Variants of a minibinder against a DKNYY family protein

The target is a DKNYY family protein from Bacteroidales.

Target sequence: MEAIKKLNCHSAAESEKNNCHFWTDGKFVYYERNNVPLKNAHPEQMRCWKNFAYDDKRVFLQNMLMRGVSPAGFMILNDAFVKTDSHVITESGRVRINSDSIIQTLDDGAWYGDFDLFPRGYIRIDNSIWYHAHYKGLIKLTSVNINHFISLQDGVLGIDDKRVYAFGKIVAGASAKDFRKIVDSIYCGYYISNGKLFHERTMIREASIDMIHIPDVVLKARKGIRHLVCDNRYYSGEIEVSYEVFEKWLDDYK

Starting binder sequence: MRVPLYNKKARRNLERAAEFLKEYYAAQGIDVSPLGPEQMLGSLGYLFRHLPPEKQEEFKRILYG

Folding the sequences together gives this model.
Amino acid sequence: MEAIKKLNCHSAAESEKNNCHFWTDGKFVYYERNNVPLKNAHPEQMRCWKNFAYDDKRVFLQNMLMRGVSPAGFMILNDAFVKTDSHVITESGRVRINSDSIIQTLDDGAWYGDFDLFPRGYIRIDNSIWYHAHYKGLIKLTSVNINHFISLQDGVLGIDDKRVYAFGKIVAGASAKDFRKIVDSIYCGYYISNGKLFHERTMIREASIDMIHIPDVVLKARKGIRHLVCDNRYYSGEIEVSYEVFEKWLDDYK
Amino acid sequence: MRVPLYNKKARRNLERAAEFLKEYYAAQGIDVSPLGPEQMLGSLGYLFRHLPPEKQEEFKRILYG
């Protein structure tokens, strides 16, 4: 058996984030435990980063060819987005670009929830804002005021001068003018807007800031803030639970 | 736990996994009725972690099936 080697991604080969899920026996290139090789891949020219690989002619996501995507100019933009000369790509989609396209990441492409293992974030491509998360695909934001849009750096929320967005979609019932995060932290997806408590994209109930308490163990944990008390009711994410369940689920914060 | 890449099968599997969670938690008196694919990506870990081990395995079989 020839030596089995992991491939190197040229643009990220020297960083601690250089995860490559591809390997070669010198003749074929493979993705993880998939026993079907990358069709027509050139192992001697192959480079990889996470679930992407490219050679002199092709770009692959996992073991599948990304048809129409040029490998020229392959560049890792952040944890969620890669560009080539022809496209901005993610694990869930692509957007065609040209040589004069304006490409600007709006966050680091990472998330700060405890349990999401996949990159997510916002990017500007020319006169549009796009959002990526693995299951959601690559979503073009509607009605966004591009010049006022910012990512809130939590992998979920963005805001312009009028609207709150979560997962790349407008949050119904929320307004940018009356927006206040319960905790000013990238770990917190809870906010008040228009006299209502929200978690991410979900309206929970009518509320004001003085009705809300977050346990100290949650605040101090430096990870996703997913529990709060509002008007003597207990919430895990957007789900109302009993006190007994709430206390049990706080064990996630030990 | 690895979430599958987006495609039609993965989307349907996640919808079925979300229905499995809804049924399990409803039997526990916990209303997760707004749980859809969006909430799954944001809430999956903590709902999954509080399943008993046998239910965690069943959830994985649905998600990866």

All structures and outcomes here are computed predictions, with no experimental confirmation.

The first candidate changes binder glycine 42, in helix 2, to serine. The glycine only grazes target Arg120 and Arg226. Predicted binding is about the same, and the starting design remains the baseline. Ser42 meets target Phe167 and hydrogen bonds to Glu200, without evident benefit.

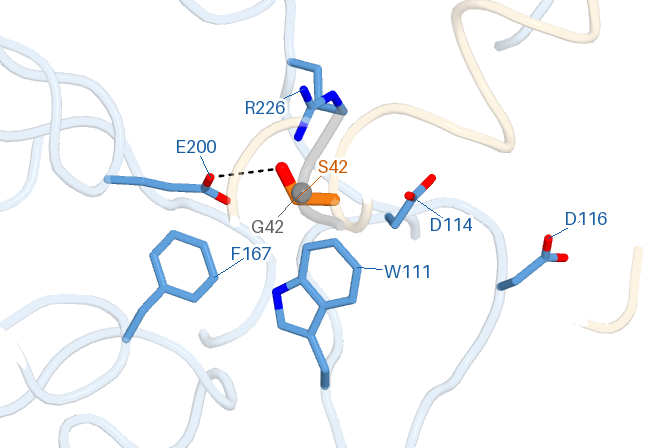
Glycine 42 to serine, with the old residue gray, the new one orange, and target residues including Phe167, Glu200 and Arg226 blue. Here and below, any dashes link polar atoms that lie close in one sampled model; only those that persist from model to model count as bonds in the text.

Two binder replacements come together: isoleucine 30 to glutamate and leucine 41 to tryptophan. Loop residue Ile30 rests on target Val245 and Trp249, and Leu41, in helix 2, on target Tyr135. The predicted effect on binding is a reduction, and neither is kept. The binder cannot be placed reliably, so any explanation, whether charge on a nonpolar patch or excess bulk, is tentative.

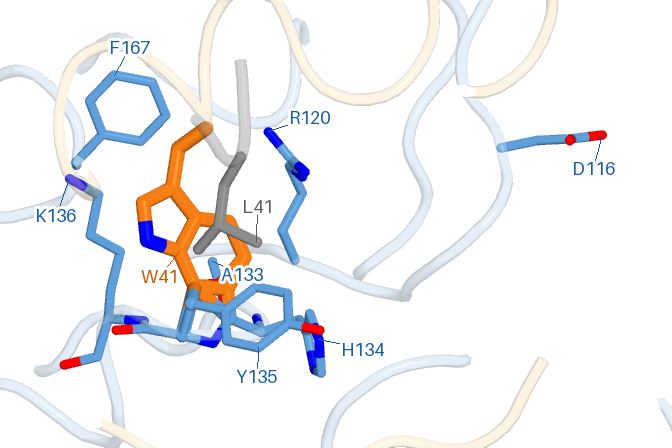
Leucine 41 to tryptophan, with target His134, Tyr135 and Phe167.

Binder glutamate 15, in helix 1 and without lasting target contact, changes to glutamine. This should make binding no different, so the baseline stays. Gln15 also finds no steady partner, which probably explains the indifference.

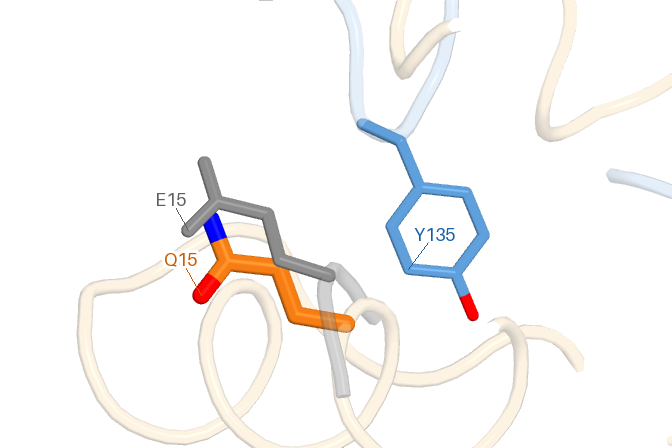
Glutamate 15 to glutamine, with target Tyr135.

The next candidate takes binder proline 34 to histidine and tyrosine 46 to leucine. Pro34, in a loop, has no regular partner, while Tyr46, in helix 2, lies against target Phe115, Arg226, Ser236 and Trp249. The variant improves predicted binding and becomes the baseline. Leu46 retains target Ser236 and Trp249, and His34 brushes target Glu238. A smaller nonpolar side chain may fit better here, though the two contributions cannot be separated.

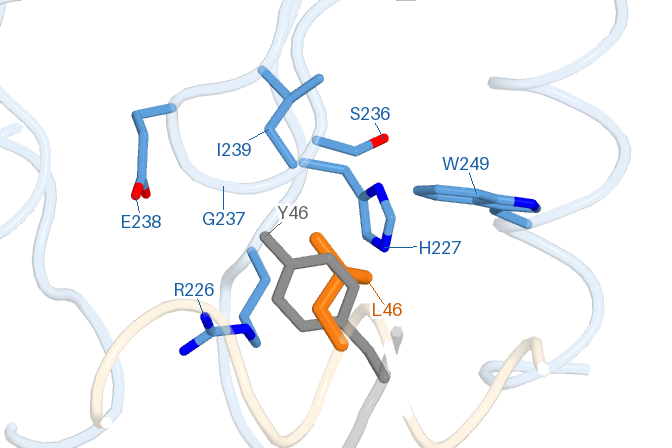
Tyrosine 46 to leucine, with target Arg226, Ser236 and Trp249.

A change is made in binder helix 2: serine 43, which hydrogen bonds to target Glu238, to asparagine. The predicted outcome for binding is a large improvement, and the replacement is carried forward. Asn43 bonds to both target Arg226 and Glu238. Its longer amide can accept and donate hydrogen bonds at once, which likely suits these oppositely charged partners.

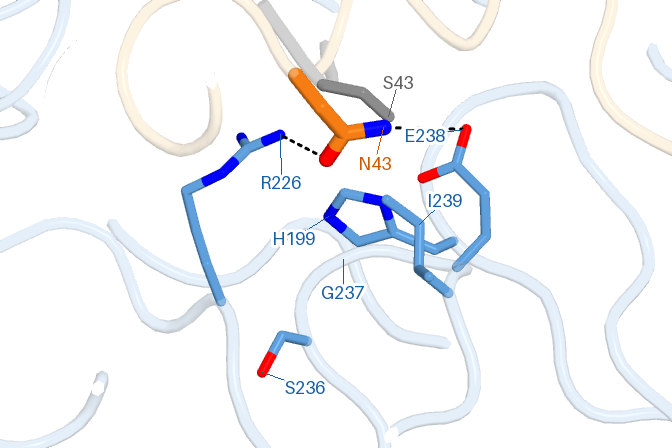
Serine 43 to asparagine, with target Arg226 and Glu238.

Binder leucine 41, now only skimming target Tyr135, changes to lysine. The effect on modelled binding is a large reduction, so leucine stays. Lys41 does lie against the tyrosine, but the cost of partly burying a charge may outweigh that contact.

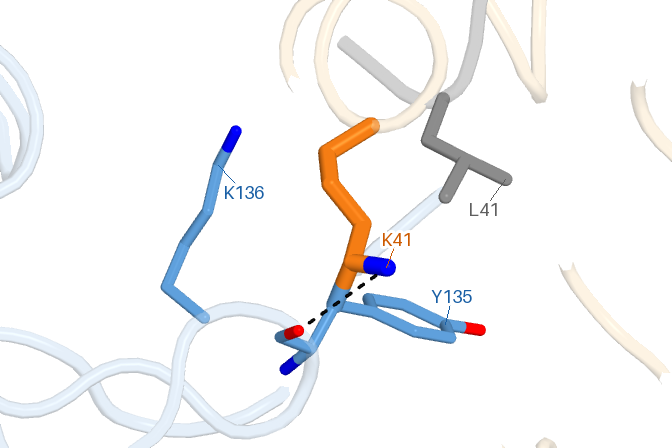
Leucine 41 to lysine, with target Tyr135 and Lys136.

In binder helix 2, glutamate 38 changes to aspartate and histidine 50 to glycine. Glu38 forms a salt bridge with target Arg201, while His50 sits on target Trp249 and hydrogen bonds to Asp252. The pair should make binding much weaker, and is dropped. Asp38 pairs with target Lys136, Lys169 and Arg201, but Gly50 hardly reaches the tryptophan. Losing the histidine's contacts plausibly outweighs the added salt bridges.

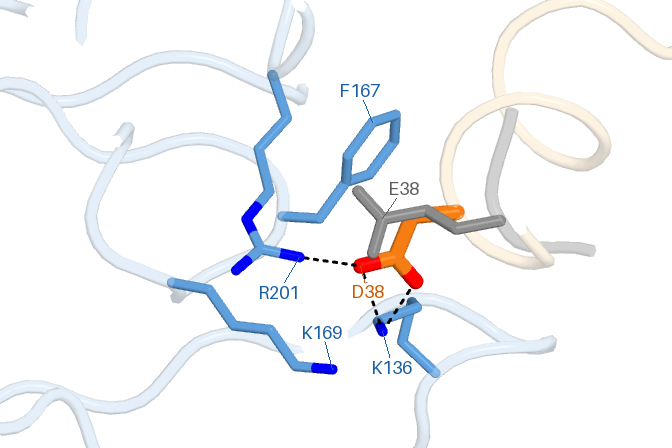
Glutamate 38 to aspartate, with target Lys136, Lys169 and Arg201.

Binder leucine 14, which leans on target Tyr135 from helix 1, changes to glutamate. The variant reduces predicted binding and is set aside. Glu14 still touches the ring, but a carboxylate is probably a poorer partner for it than a hydrocarbon.

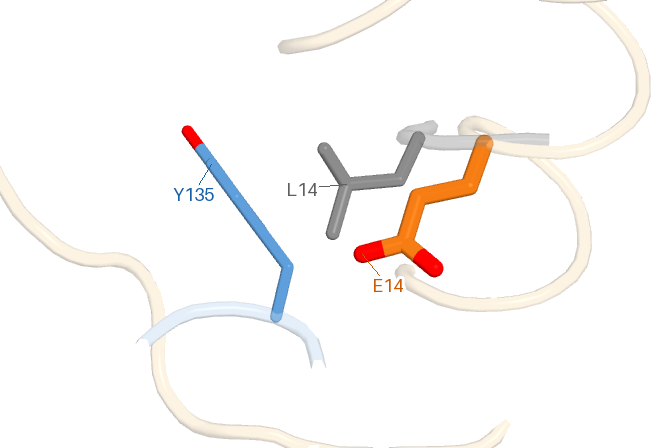
Leucine 14 to glutamate, with target Tyr135.

The binder next receives tyrosine 6 to phenylalanine with histidine 50 to glycine. Tyr6, in the opening loop, contacts target Ser92 and Gly137, and His50 engages target Trp249 and Asp252. The outcome is a steep decline in predicted binding, and the baseline holds. Phe6 meets target Glu91 and Ser92 and bonds through its backbone to Gln62. Gly50 again gives up the histidine's interactions, making it the likelier cause.

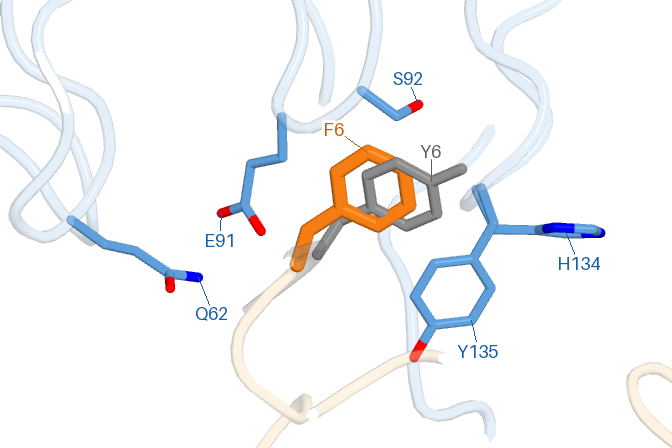
Tyrosine 6 to phenylalanine, with the old binder laid onto the new pose beside target Gln62, Glu91 and Ser92.

Binder tyrosine 6 to phenylalanine is now paired with asparagine 13 to arginine. Tyr6 again starts against target Ser92 and Gly137, while Asn13, in helix 1, has no stable contact. The predicted effect on binding is neutral, and neither is kept. Phe6 touches target Leu61, Glu91 and Ser92, and Arg13 stays free. The hydroxyl appears dispensable, which further implicates Gly50 in the previous candidate.

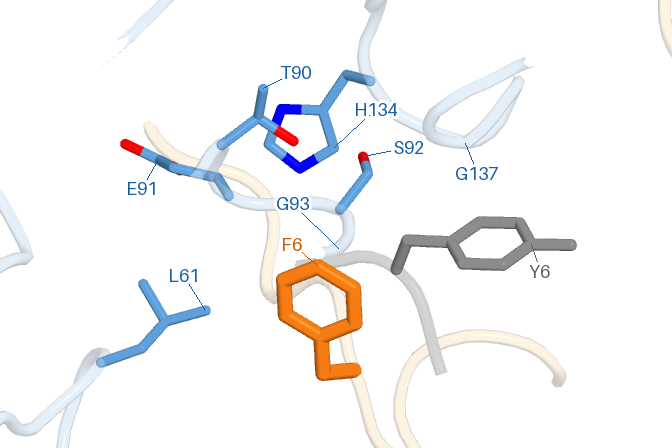
Tyrosine 6 to phenylalanine, with target Leu61, Glu91 and Ser92.

Binder arginine 49, in helix 2 and salt-bridged to target Asp252, changes to leucine. This is expected to make binding much weaker, so arginine remains. Leu49 meets target Phe115 instead, and binder Gln39 loses its hydrogen bond to target Thr202. Nonpolar contact apparently cannot replace the charge pair.

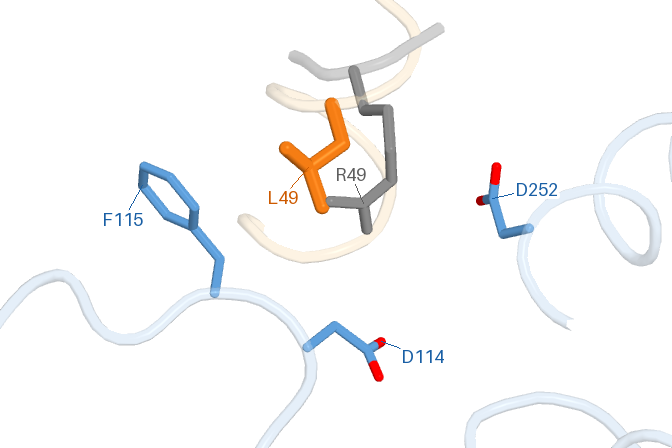
Arginine 49 to leucine, with target Asp114, Phe115 and Asp252.

Another candidate takes binder glycine 36 to aspartate and glycine 42 to serine. Loop residue Gly36 has no persistent contact, and the Gly42 backbone bonds to target Arg226. The variant improves predicted binding, and both replacements enter the baseline. Asp36 forms a salt bridge with target Arg201, which binder Glu38 releases. Ser42 keeps the backbone bond, fits against target Trp111 and Phe167, and hydrogen bonds to Glu200. Serine alone was neutral in the starting design, so the gain may reflect Asp36, the combination or the changed background.

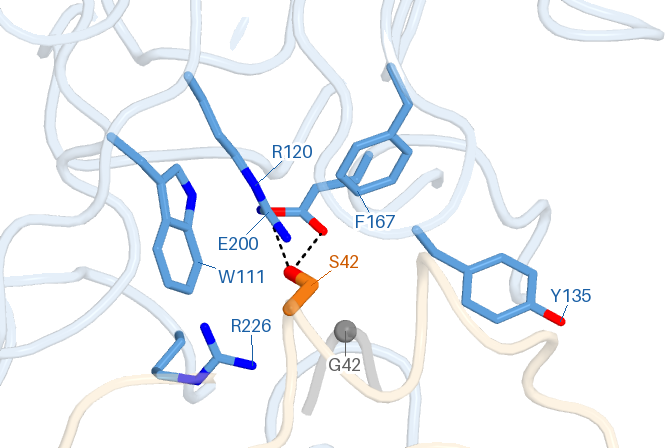
Glycine 42 to serine, with target Trp111, Phe167, Glu200 and Arg226.

Binder isoleucine 30, resting on target Val245 and Trp249, changes to methionine. The predicted outcome for binding is a decline, and isoleucine stays. Met30 additionally reaches target Ile239 and Val241, but binder Glu15 and His34 lose their hydrogen bonds to the target. The longer, more flexible chain may shift how the binder sits.

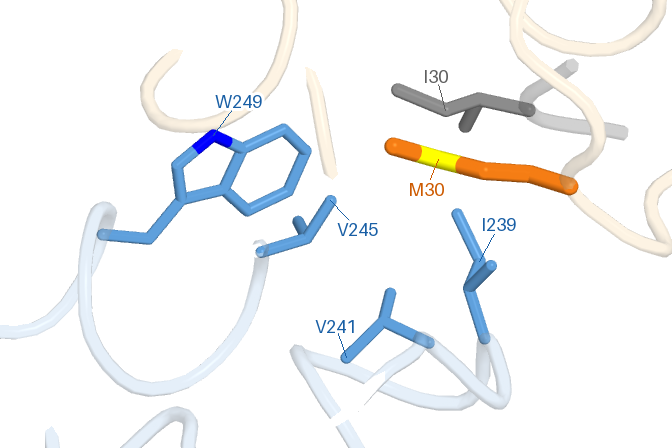
Isoleucine 30 to methionine, with target Ile239, Val241, Val245 and Trp249.

Binder arginine 2 to leucine comes with leucine 47 to glycine. From the opening loop, Arg2 hydrogen bonds to target His21 and Asn51 and pairs with Glu32. Leu47, in helix 2, lightly contacts target Ile239 and Trp249. The computed effect on binding is a large reduction, and both are discarded. Leu2 merely grazes target Leu117, Gly47 offers little contact, and binder Glu38 loses its bonds to the target backbone. Lost polar anchoring and a loosened helix could both contribute.

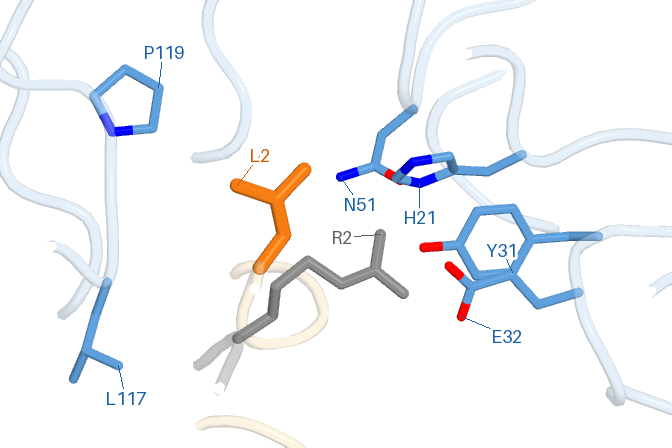
Arginine 2 to leucine, with target His21, Glu32, Asn51 and Leu117.

Binder leucine 5, a loop residue just reaching target Glu91, changes to tyrosine. This should make binding weaker, so the baseline stands. Tyr5 settles on target Leu61 and Gln62, but hydrogen bonds from binder Arg2 to target Asn51 and from binder Glu38 to target His134 disappear. Accommodating the ring may displace more useful contacts.

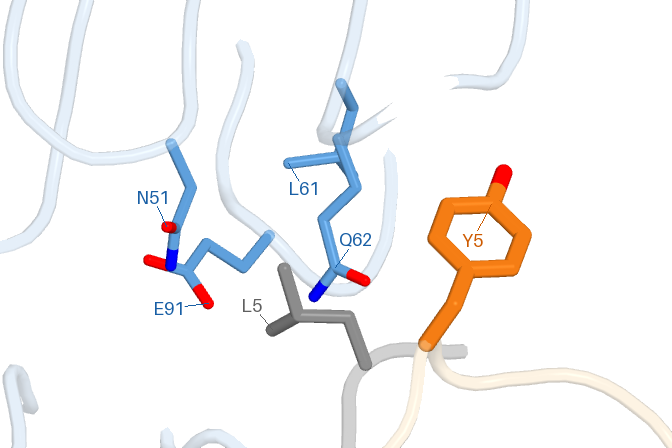
Leucine 5 to tyrosine, with target Asn51, Leu61, Gln62 and Glu91.

In binder helix 2, glycine 45 changes to proline and histidine 50 to glutamine. Gly45 brushes target Asp114, while His50 contacts target Trp249 and Asp252. The variant reduces predicted binding and is not kept. Pro45 meets target Phe115 and Arg226, and Gln50 preserves the tryptophan contact and the hydrogen bond to the aspartate. Proline may strain the helix, but neither replacement is tested alone.

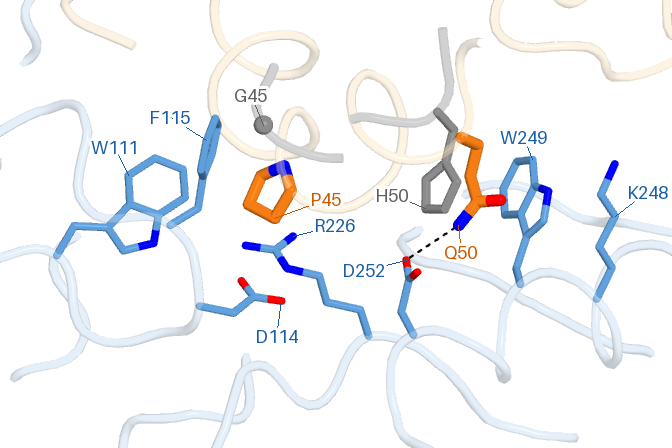
Glycine 45 to proline and histidine 50 to glutamine, with target Phe115, Arg226, Trp249 and Asp252.

The best design carries proline 34 to histidine, glycine 36 to aspartate, glycine 42 to serine, serine 43 to asparagine and tyrosine 46 to leucine. Its interface is confidently modelled, and its predicted binding is far better than that of the starting design.

Final binder sequence: MRVPLYNKKARRNLERAAEFLKEYYAAQGIDVSHLDPEQMLSNLGLLFRHLPPEKQEEFKRILYG

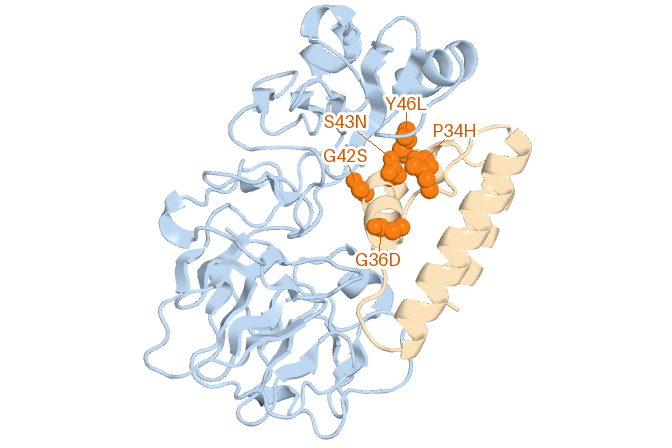
The final complex, with the target pale blue, the binder pale orange, and side chains that differ from the start as orange spheres.

The predictions favor an interface centered on binder helix 2, with well-matched polar groups: an amide at 43 for target Arg226 and Glu238, a positive charge at 49 for target Asp114 and Asp252, and histidine at 50 for target Trp249 and Asp252. Paired replacements support leucine at 46 with histidine at 34, and an acid at 36 facing target Arg201 with serine at 42 facing target Glu200. They also suggest keeping binder Arg2 and Glu38.

Around these, the predictions favor moderate nonpolar side chains: binder Leu14 and Leu41 on target Tyr135, and binder Ile30 on target Val245 and Trp249. They argue against charges at those positions and, less directly, against introducing glycine or proline into helix 2. Longer or bulkier side chains at binder positions 5 and 30 are also disfavored, since their extra contacts come with lost hydrogen bonds elsewhere.